Mutating an antibody Fv against a DUF3127 domain-containing protein

The target, a DUF3127 domain-containing protein from the Chryseobacterium group: MKLKATIVDETSPDHNSVIVSFEGDKNKKHFEIKCDFNPYVHKMRKWDSWEFSITWDSEIYTDKKTGEKSYFTYLICQRAVEINSPYGKKD

The starting antibody Fv: VH: QVQLVQSGAEVKKPGSSVKVSCKASGGSFSDDEYSWVRQAPGQGLEYLGWIYPSNSVTKYNEKFKGRVTITADKSTSTAYMELSSLRSEDTAVYYCARGKYTLEGSSPMIYWGQGTMVTVSS VL: DVVMTQSPLSLPVTLGQPASISCRSSQSLRFSKRNNYLYWFQQRPGQSPRRLIYKGSNRDSGVPDRFSGSGSGTDFTLKISRVEAEDVGVYYCMQNTGGGATFGQGTKLEIK

Structure prediction before any mutation:
């Protein structure tokens, strides 16, 4: 699924993820997208607009003491394409 | 089609420096990542660091803090690794390895150079 | 730092028999259900390393199908269904989660 989004938090050389707000979200909720690359190294910056090809992933954690399950949903980037940037390209 | 050709063997004295080159052919040099790995005689593989030539971002193994410098020259499609303050325990074969680092994902160390023997002796 | 632990360190195998090499990570290597930041390499005597498996279970082009990778999270296995003479060498697992790569100690595979 391809979704347009704005990066809403600073990217970091230490994290392979971006925090975004999706286009059309009136409540401007923030979501983490996991990447198989470092977004900071690829010059993804706060307020840049990108299109992400996203798949969903899930992980189940079972508490060893209680047997209770916790379900975690992840947004996984399959591909990213820049739409525009208020800064221009970094060189 | 992708080849990595490294510079020749070197014999060095303790306290000196060595700079190993890795010339890449095929593919797009600046769109790939380059890693440096060494192997002491009879020992396992040890990661030294990494460079993304497109913007010259580097990462280093903290074990080699301050002694290793990795660079790239896009005009000659060549990656370099320099190790300073050489000691006898730095005697090893030094490898470069080429991977992909794209907006579709990363795939490290797909292609390997032939290795460069560096001998440090007093 | 992510620590990679291989076992066994020495693996004598009879020609034509299966072999299995274990690799454990001190941290989860999961990217997604099917993809982990885990790679397997083969180093034949006197040669440079060769990548066999990427992202935990994906065979590289030209790697025989008798090689397979499995596992997820912290525990991974490389299997050779039927060992051939050309399989002699040292096998390494490696993590690459973005903070720098780490290799396991290596597993020396020998024909007994």
């Amino acid at each position: 699924m391809k979704l347009k989004a704005t990066i809403v938090d600073e990217t970091s050389p230490d994290h392979n993820s971006v925090i975004v707000s999706f286009e059309g979200d009136k409540n401007k909720k923030h979501f983490e997208i996991k990447c198989d690359f470092n977004p900071y190294v690829h010059k993804m910056r706060k307020w840049d607009s990108w299109e992400f090809s996203i798949t969903w992933d899930s992980e189940i954690y079972t508490d060893k003491k209680t047997g209770e399950k916790s379900y975690f949903t992840y947004l996984i980037c399959q591909r990213a394409v820049e739409i525009n940037s208020p800064y221009g390209k970094k060189d | 089609q992708v080849q990595l050709v490294q510079s020749g063997a070197e014999v060095k004295k303790p306290g000196s420096s060595v700079k190993v080159s890795c010339k890449a052919s095929g593919g797009s040099f600046s769109d790939d990542e380059y890693s440096w790995v060494r192997q002491a005689p009879g020992q396992g593989l040890e990661y030294l660091g990494w460079i993304y030539p497109s913007n010259s971002v580097t990462k280093y193994n903290e074990k080699f803090k301050g002694r290793v410098t990795i660079t790239a020259d896009k005009s000659t499609s060549t990656a370099y690794m320099e190790l300073s303050s050489l000691r006898s325990e730095d005697t090893a074969v030094y490898y470069c390895a080429r991977g992909k680092y794209t907006l579709e994902g990363s795939s490290p160390m797909i292609y390997w150079g032939q290795g460069t023997m560096v001998t440090v002796s007093s | 730092d992510v620590v990679m632990t291989q076992s066994p360190l020495s693996l004598p195998v009879t020609l034509g028999q299966p072999a299995s090499i274990s690799c454990r990570s001190s941290q989860s290597l999961r990217f997604s259900k099917r993809n982990n930041y885990l790679y397997w390499f083969q180093q034949r005597p006197g040669q440079s390393p060769r990548r066999l498996i990427y992202k935990g279970s994906n065979r590289d082009s030209g790697v025989p199908d008798r090689f397979s990778g499995s596992g997820s999270g912290t525990d991974f296995t490389l299997k050779i269904s039927r060992v051939e003479a050309e399989d002699v060498g040292v096998y390494y697992c490696m993590q690459n989660t973005g903070g720098g790569a780490t290799f396991g100690q290596g597993t020396k595979l020998e024909i007994k």

The site spans the target's K34 to N38 stretch, a helix bearing V41 and H42, and nearby strands. VH meets the helix and target D36, F37, W50, R79 and A80, while VL covers target K34 to D36, D57 to E59, and I76. Antibody residues are marked VH or VL and numbered sequentially along each chain. All structures and outcomes here are model predictions, so experiments might show something different.

Q: What does VL F31Y, in CDR-L1, do to the starting design?

A: Predicted binding is weaker. The phenylalanine lies against target K34, C35, D36 and I76. Tyrosine keeps these contacts and adds hydrogen bonds to the backbone of target D36 and C77, which may not repay the cost of taking its hydroxyl out of water. The starting design remains the template, the best design so far, on which each trial is built and against which it is judged.

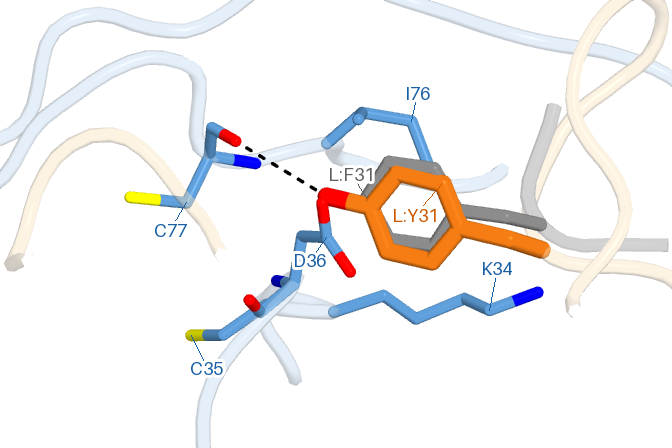
VL F31Y, with the old side chain in gray, the new one in orange, and target K34, C35, D36, I76 and C77 in blue. Only one of the repeated predictions is pictured each time, with dashes for its possible hydrogen bonds; the text follows the consensus of the predictions, so the two can differ.

Q: How does VH Y52T, in CDR-H2, fare?

A: Predicted affinity is far lower. The tyrosine rests against V41 and H42 on the target helix, and with threonine the model cannot place the antibody reliably. A short, branched side chain probably cannot cover the same surface as the ring.

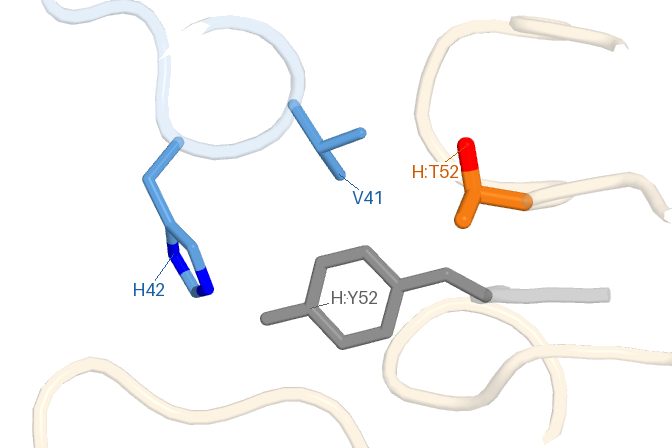
VH Y52T beside target V41 and H42.

Q: What about VH T102Q, in CDR-H3?

A: By the model, the design is far less likely to bind. The threonine only grazes target F37 and H42, and the mutant has no dependable bound structure, so contacts do not explain the drop. Threonine may help shape the loop.

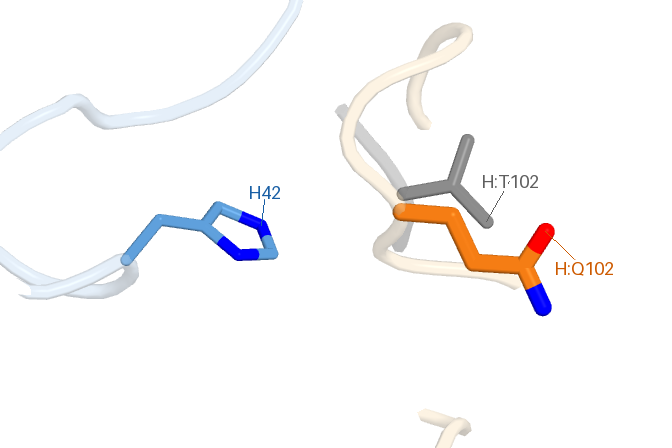
VH T102Q near target H42.

Q: What happens with VL F31A+K33N, both in CDR-L1?

A: Predicted binding is much weaker. In the template, VL F31 sits against target K34 to D36 and I76, and the backbone of VL K33 hydrogen-bonds to target D57. The mutant's placement is uncertain. Loss of the aromatic ring is a plausible cause, but neither mutation is tested alone.

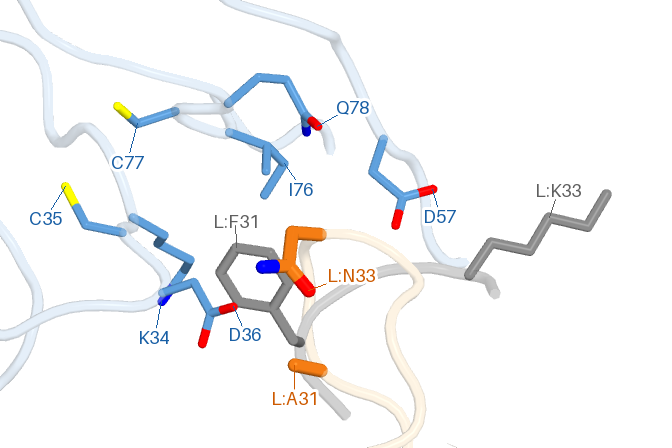
VL F31A+K33N with target K34, C35, D36, D57 and I76.

Q: How does VH L103I, in CDR-H3, compare with the template?

A: Its predicted affinity is much lower. Leucine nestles among target F37, H42 and W50 while its backbone hydrogen-bonds to that of target A80. Isoleucine yields no trustworthy complex. It is similarly greasy but branches closer to the backbone, which suggests that this aromatic patch is particular about shape.

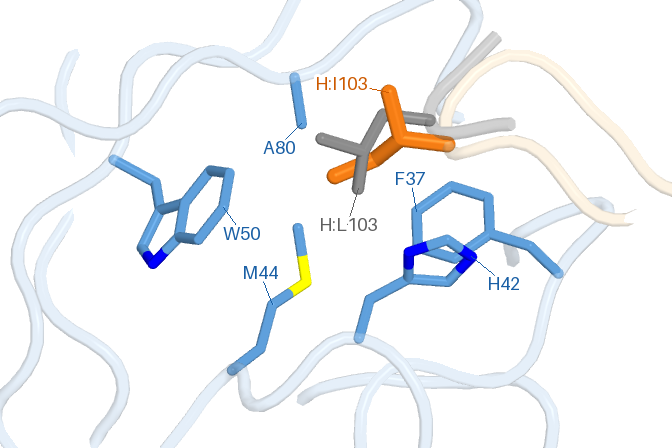
VH L103I among target F37, H42, M44, W50 and A80.

Q: What comes of VL S32L, in CDR-L1?

A: The model finds binding far less likely. Serine makes only glancing contact with target D57, and the leucine variant cannot be positioned with confidence. The contacts offer no clear reason, though a bulky nonpolar group might crowd this part of the loop.

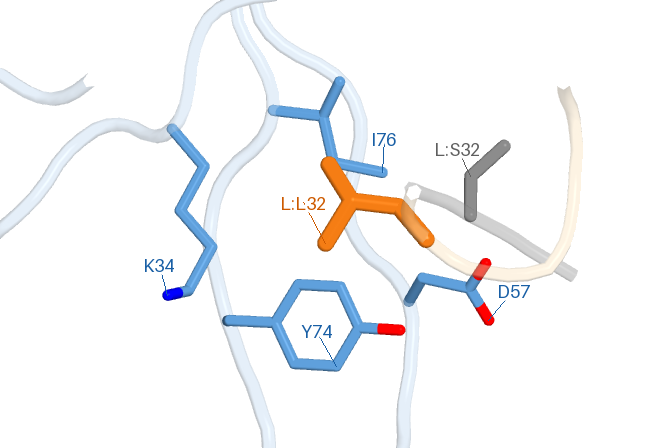
VL S32L near target K34, D57, Y74 and I76.

Q: What does VH Y101F + VL Y37K do, across CDR-H3 and CDR-L1?

A: It makes predicted binding far weaker. VH Y101 lies against target F37, V41 and H42 and hydrogen-bonds to the backbone of target N38, while VL Y37 bonds to the backbone of target C35. Both hydroxyls disappear, a positive charge arrives, and no reliable complex emerges. Either mutation could be responsible.

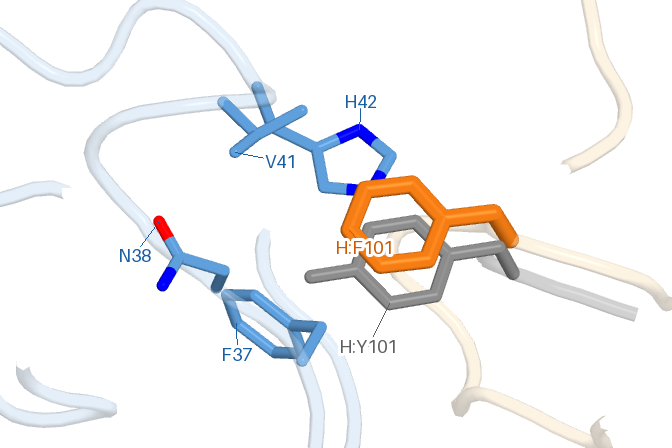
VH Y101F with target F37, N38, V41 and H42.

Q: And VH Y101L + VL S32I?

A: Predicted affinity is far lower. Leucine lacks the ring and hydroxyl that VH Y101 presents to the target helix and N38, and the new binding arrangement is unresolved. Isoleucine also adds bulk at VL 32, where leucine alone fares badly, so the loss cannot be assigned to VH alone.

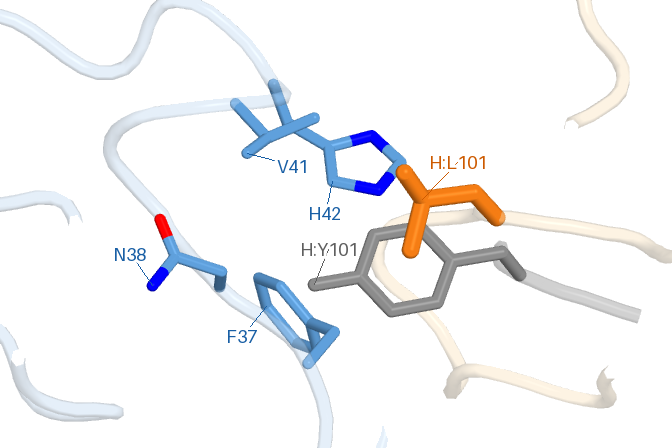
VH Y101L beside target F37, N38, V41 and H42.

Q: How does VH L103N+G105L, within CDR-H3, turn out?

A: This design is much less likely to bind, by the model. Asparagine brings a polar amide to the position facing target F37 and W50, and leucine replaces a glycine that just brushes target D36 and F37. Lost hydrophobic contact and a strained loop are both possible, but there is no firm structure to check.

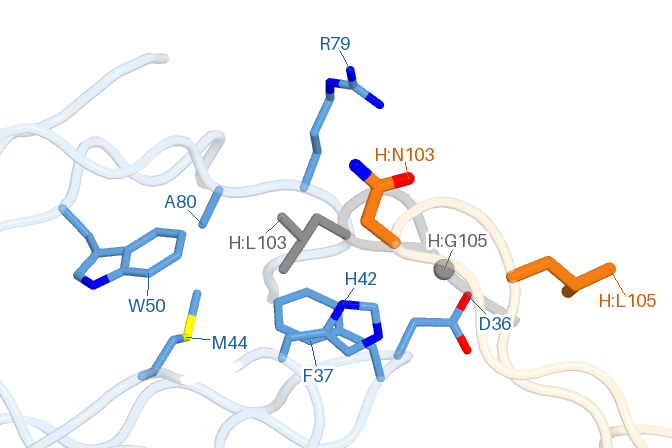
VH L103N+G105L with target D36, F37, H42, W50 and A80.

Q: What is the effect of VH Y101S+S106G, in the same loop?

A: Predicted binding is weaker. Serine at VH 101 hydrogen-bonds to target H42 but gives up the ring's packing and the bond to target N38. Glycine at VH 106 keeps only the backbone-to-backbone bond with target D36. Elsewhere, VH Y52 loses target H42, VH V57 gains target Y40, VH K59 forms a salt bridge with target D14, and the VL R30 backbone bonds to target K34. These gains apparently fall short of the losses.

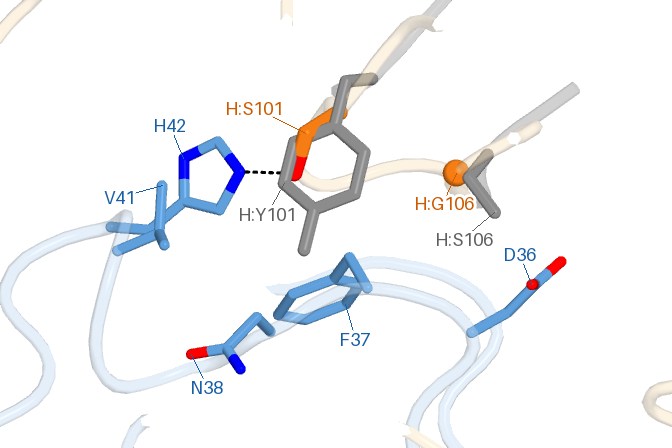
VH Y101S+S106G with target D36, F37, N38, V41 and H42.

Q: Where does VH Y52R+T102S leave the design?

A: With much lower predicted affinity. A flexible, charged arginine replaces the ring that meets target V41 and H42, and serine removes a methyl group from the lightly engaged VH T102. The model settles on no convincing complex. Both positions have already proved sensitive alone, so either may contribute.

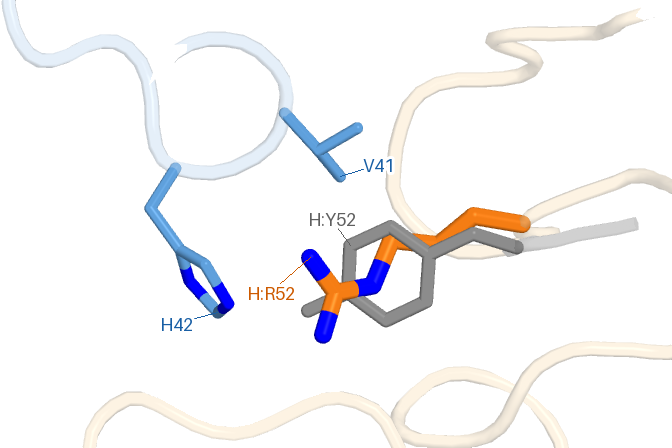
VH Y52R next to target V41 and H42.

Q: What does VH Y101R do by itself?

A: Binding becomes far less likely, according to the model. The tyrosine's neighbors, target F37, V41 and H42, offer no negative charge to pair with arginine. A long cation probably suits this surface poorly, although the mutant's own contacts cannot be read with confidence.

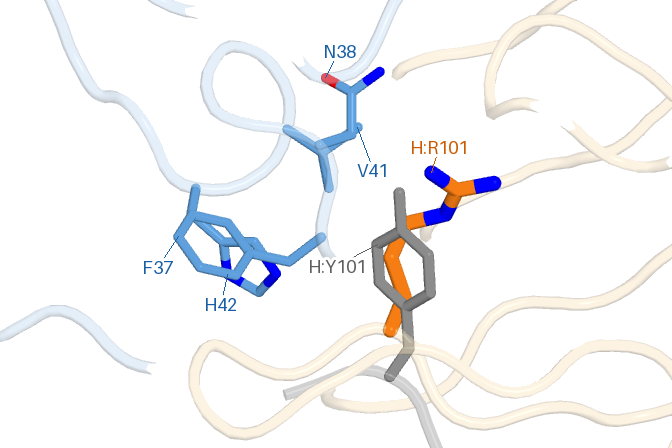
VH Y101R with target F37, N38, V41 and H42.

Q: How about VH Y101D+L103Y?

A: Predicted binding is far weaker. Aspartate puts a negative charge where a ring covered target F37 and V41, and tyrosine needs more room than leucine beside target H42 and W50. Either could disturb the fit, and the bound arrangement is left in doubt.

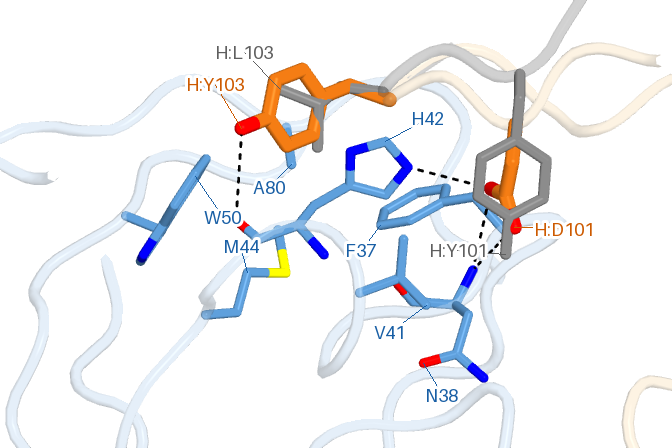
VH Y101D+L103Y among target F37, N38, V41, H42, W50 and A80.

Q: What follows from VH Y101L + VL S32G?

A: Predicted affinity is much lower. The tyrosine's ring and its bond to target N38 are again removed, and no dependable structure results. Glycine cannot crowd VL 32, which casts some suspicion on the leucine, but it could loosen CDR-L1 instead.

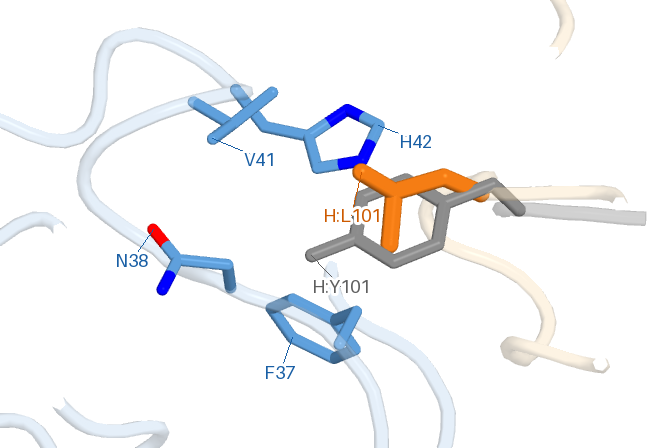
VH Y101L near target F37, N38, V41 and H42.

Q: What happens with VH Y101T + VL T97N, in CDR-H3 and CDR-L3?

A: Predicted binding is stronger. Threonine trades the tyrosine's broad coverage for close contact and a hydrogen bond with target H42. VL 97, which hardly reached target N16, now bonds to it through the backbone. VH V57 gains target Y40 and VH K59 forms a salt bridge with target D14, while VH Y52 loses target H42 and VH S106 loses some bonding to target D36.

Threonine's hydroxyl and methyl may suit the histidine well, but neither mutation is isolated. The same VH V57 and VH K59 contacts arise with VH Y101S+S106G, so they do not guarantee a gain. Both mutations are carried forward in the new template.

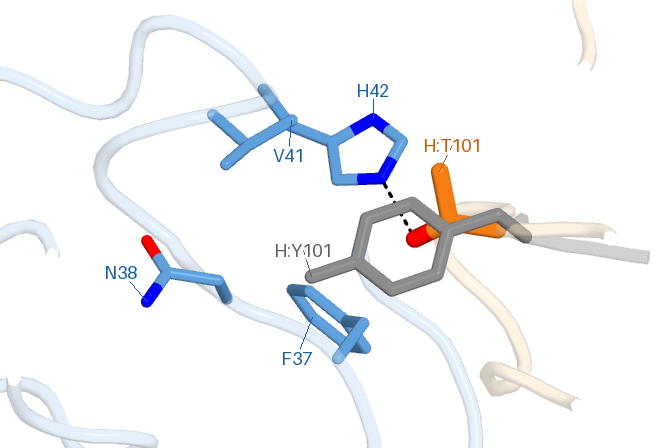
VH Y101T with target F37, N38, V41 and H42.

Q: How does VH L103Y+S106A fare on this template?

A: By the model, it is far less likely to bind. Tyrosine keeps target H42, W50 and the backbone bond to target A80, and adds contact with target M44 and a bond to the target H42 backbone. However, it loses leucine's packing against target F37 and A80. Alanine cannot make serine's side-chain bond to the target D36 backbone, and VL F31 loses its bond to target K34. The new contacts seem a poor exchange, though the mutations' shares are unknown. The template is unchanged.

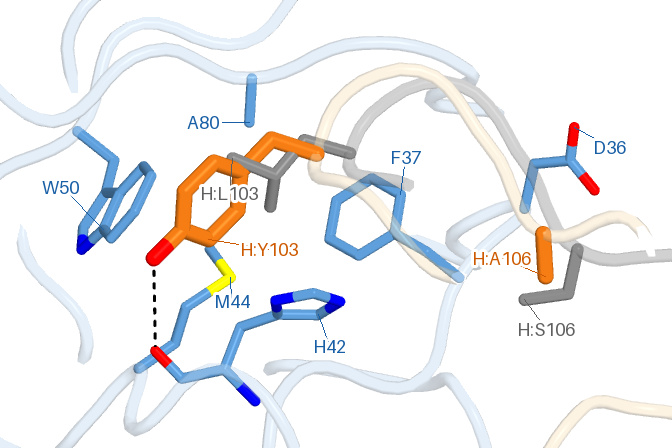
VH L103Y+S106A with target D36, F37, H42, M44, W50 and A80.

Q: What does VH W50M, in CDR-H2, do?

A: Predicted affinity is higher. The tryptophan touches target V41, whereas methionine has no lasting contact with the target, so the benefit is probably indirect. Removing the bulky ring may let the loop settle differently: VH V57 now meets target V41, and VH N55 and VH K59 hydrogen-bond to the backbone of target Y40 and P13, respectively. The VH K59 salt bridge is lost, as are VH N55's contact with target K43 and VL Y37's bond to target C35. The mutation joins the template.

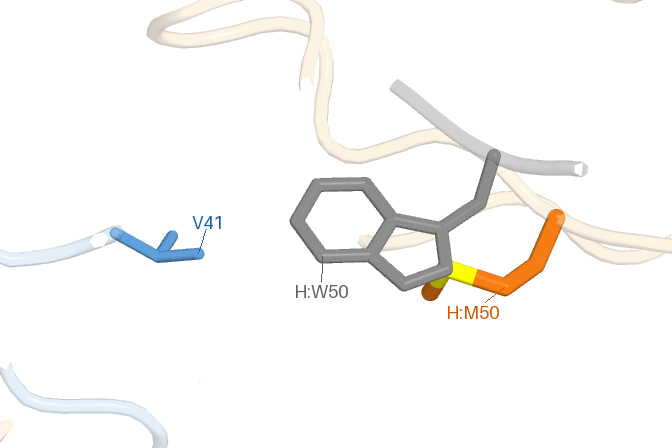
VH W50M beside target V41.

Q: What about VH S106T, in CDR-H3?

A: Predicted binding is about the same. Threonine, like serine, bonds to the target D36 backbone through both its own backbone and its hydroxyl. The extra methyl seems to add nothing, and the template keeps serine.

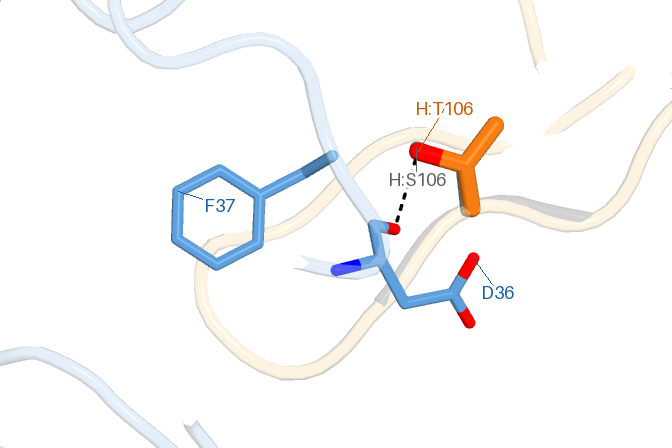
VH S106T beside target D36 and F37.

The best design overall carries VH W50M+Y101T + VL T97N. Its predicted binding is far stronger than the starting design's, and the model is moderately confident of its interface.

Its sequence: VH: QVQLVQSGAEVKKPGSSVKVSCKASGGSFSDDEYSWVRQAPGQGLEYLGMIYPSNSVTKYNEKFKGRVTITADKSTSTAYMELSSLRSEDTAVYYCARGKTTLEGSSPMIYWGQGTMVTVSS VL: DVVMTQSPLSLPVTLGQPASISCRSSQSLRFSKRNNYLYWFQQRPGQSPRRLIYKGSNRDSGVPDRFSGSGSGTDFTLKISRVEAEDVGVYYCMQNNGGGATFGQGTKLEIK

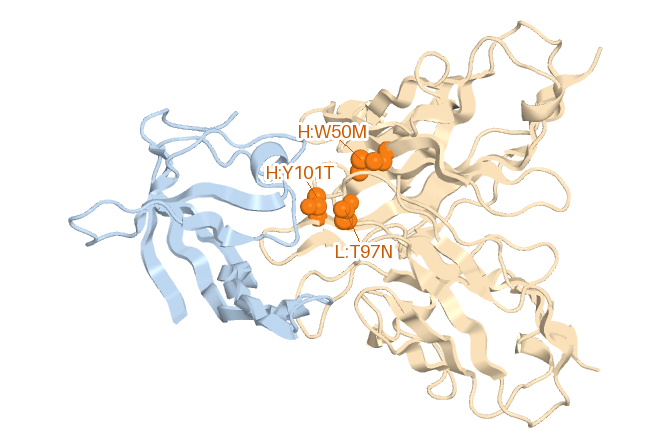
The final complex, with the target in pale blue, the antibody in pale orange, and the side chains that differ from the start as orange spheres.

What this target wants, as far as the predictions go, is well-shaped nonpolar contact flanked by hydrogen bonds to its backbone. They favor leucine at VH 103 against target F37, H42, W50 and A80, phenylalanine at VL 31 against target K34 to D36 and I76, and tyrosine at VH 52 against target V41. VH 106 does well with a small hydroxyl side chain, serine or threonine, beside target D36. Salt bridges from VH E104, VL R30 and VL K55 to target R79, D57 and D36, respectively, remain in the best design, though no trial tests them.

The predictions also favor methionine over tryptophan at VH 50, with VH N55, V57 and K59 engaging the target around P13, Y40 and V41. Threonine at VH 101, facing target H42, is favored at least when paired with asparagine at VL 97.

They disfavor isoleucine at VH 103, arginine at VH 101, threonine at VH 52 and an added hydroxyl at VL 31. They also argue against larger side chains at VH 102 and VL 32, little as those positions touch the target. Extra contacts alone are a poor guide here, since a design can gain hydrogen bonds and still have lower predicted affinity.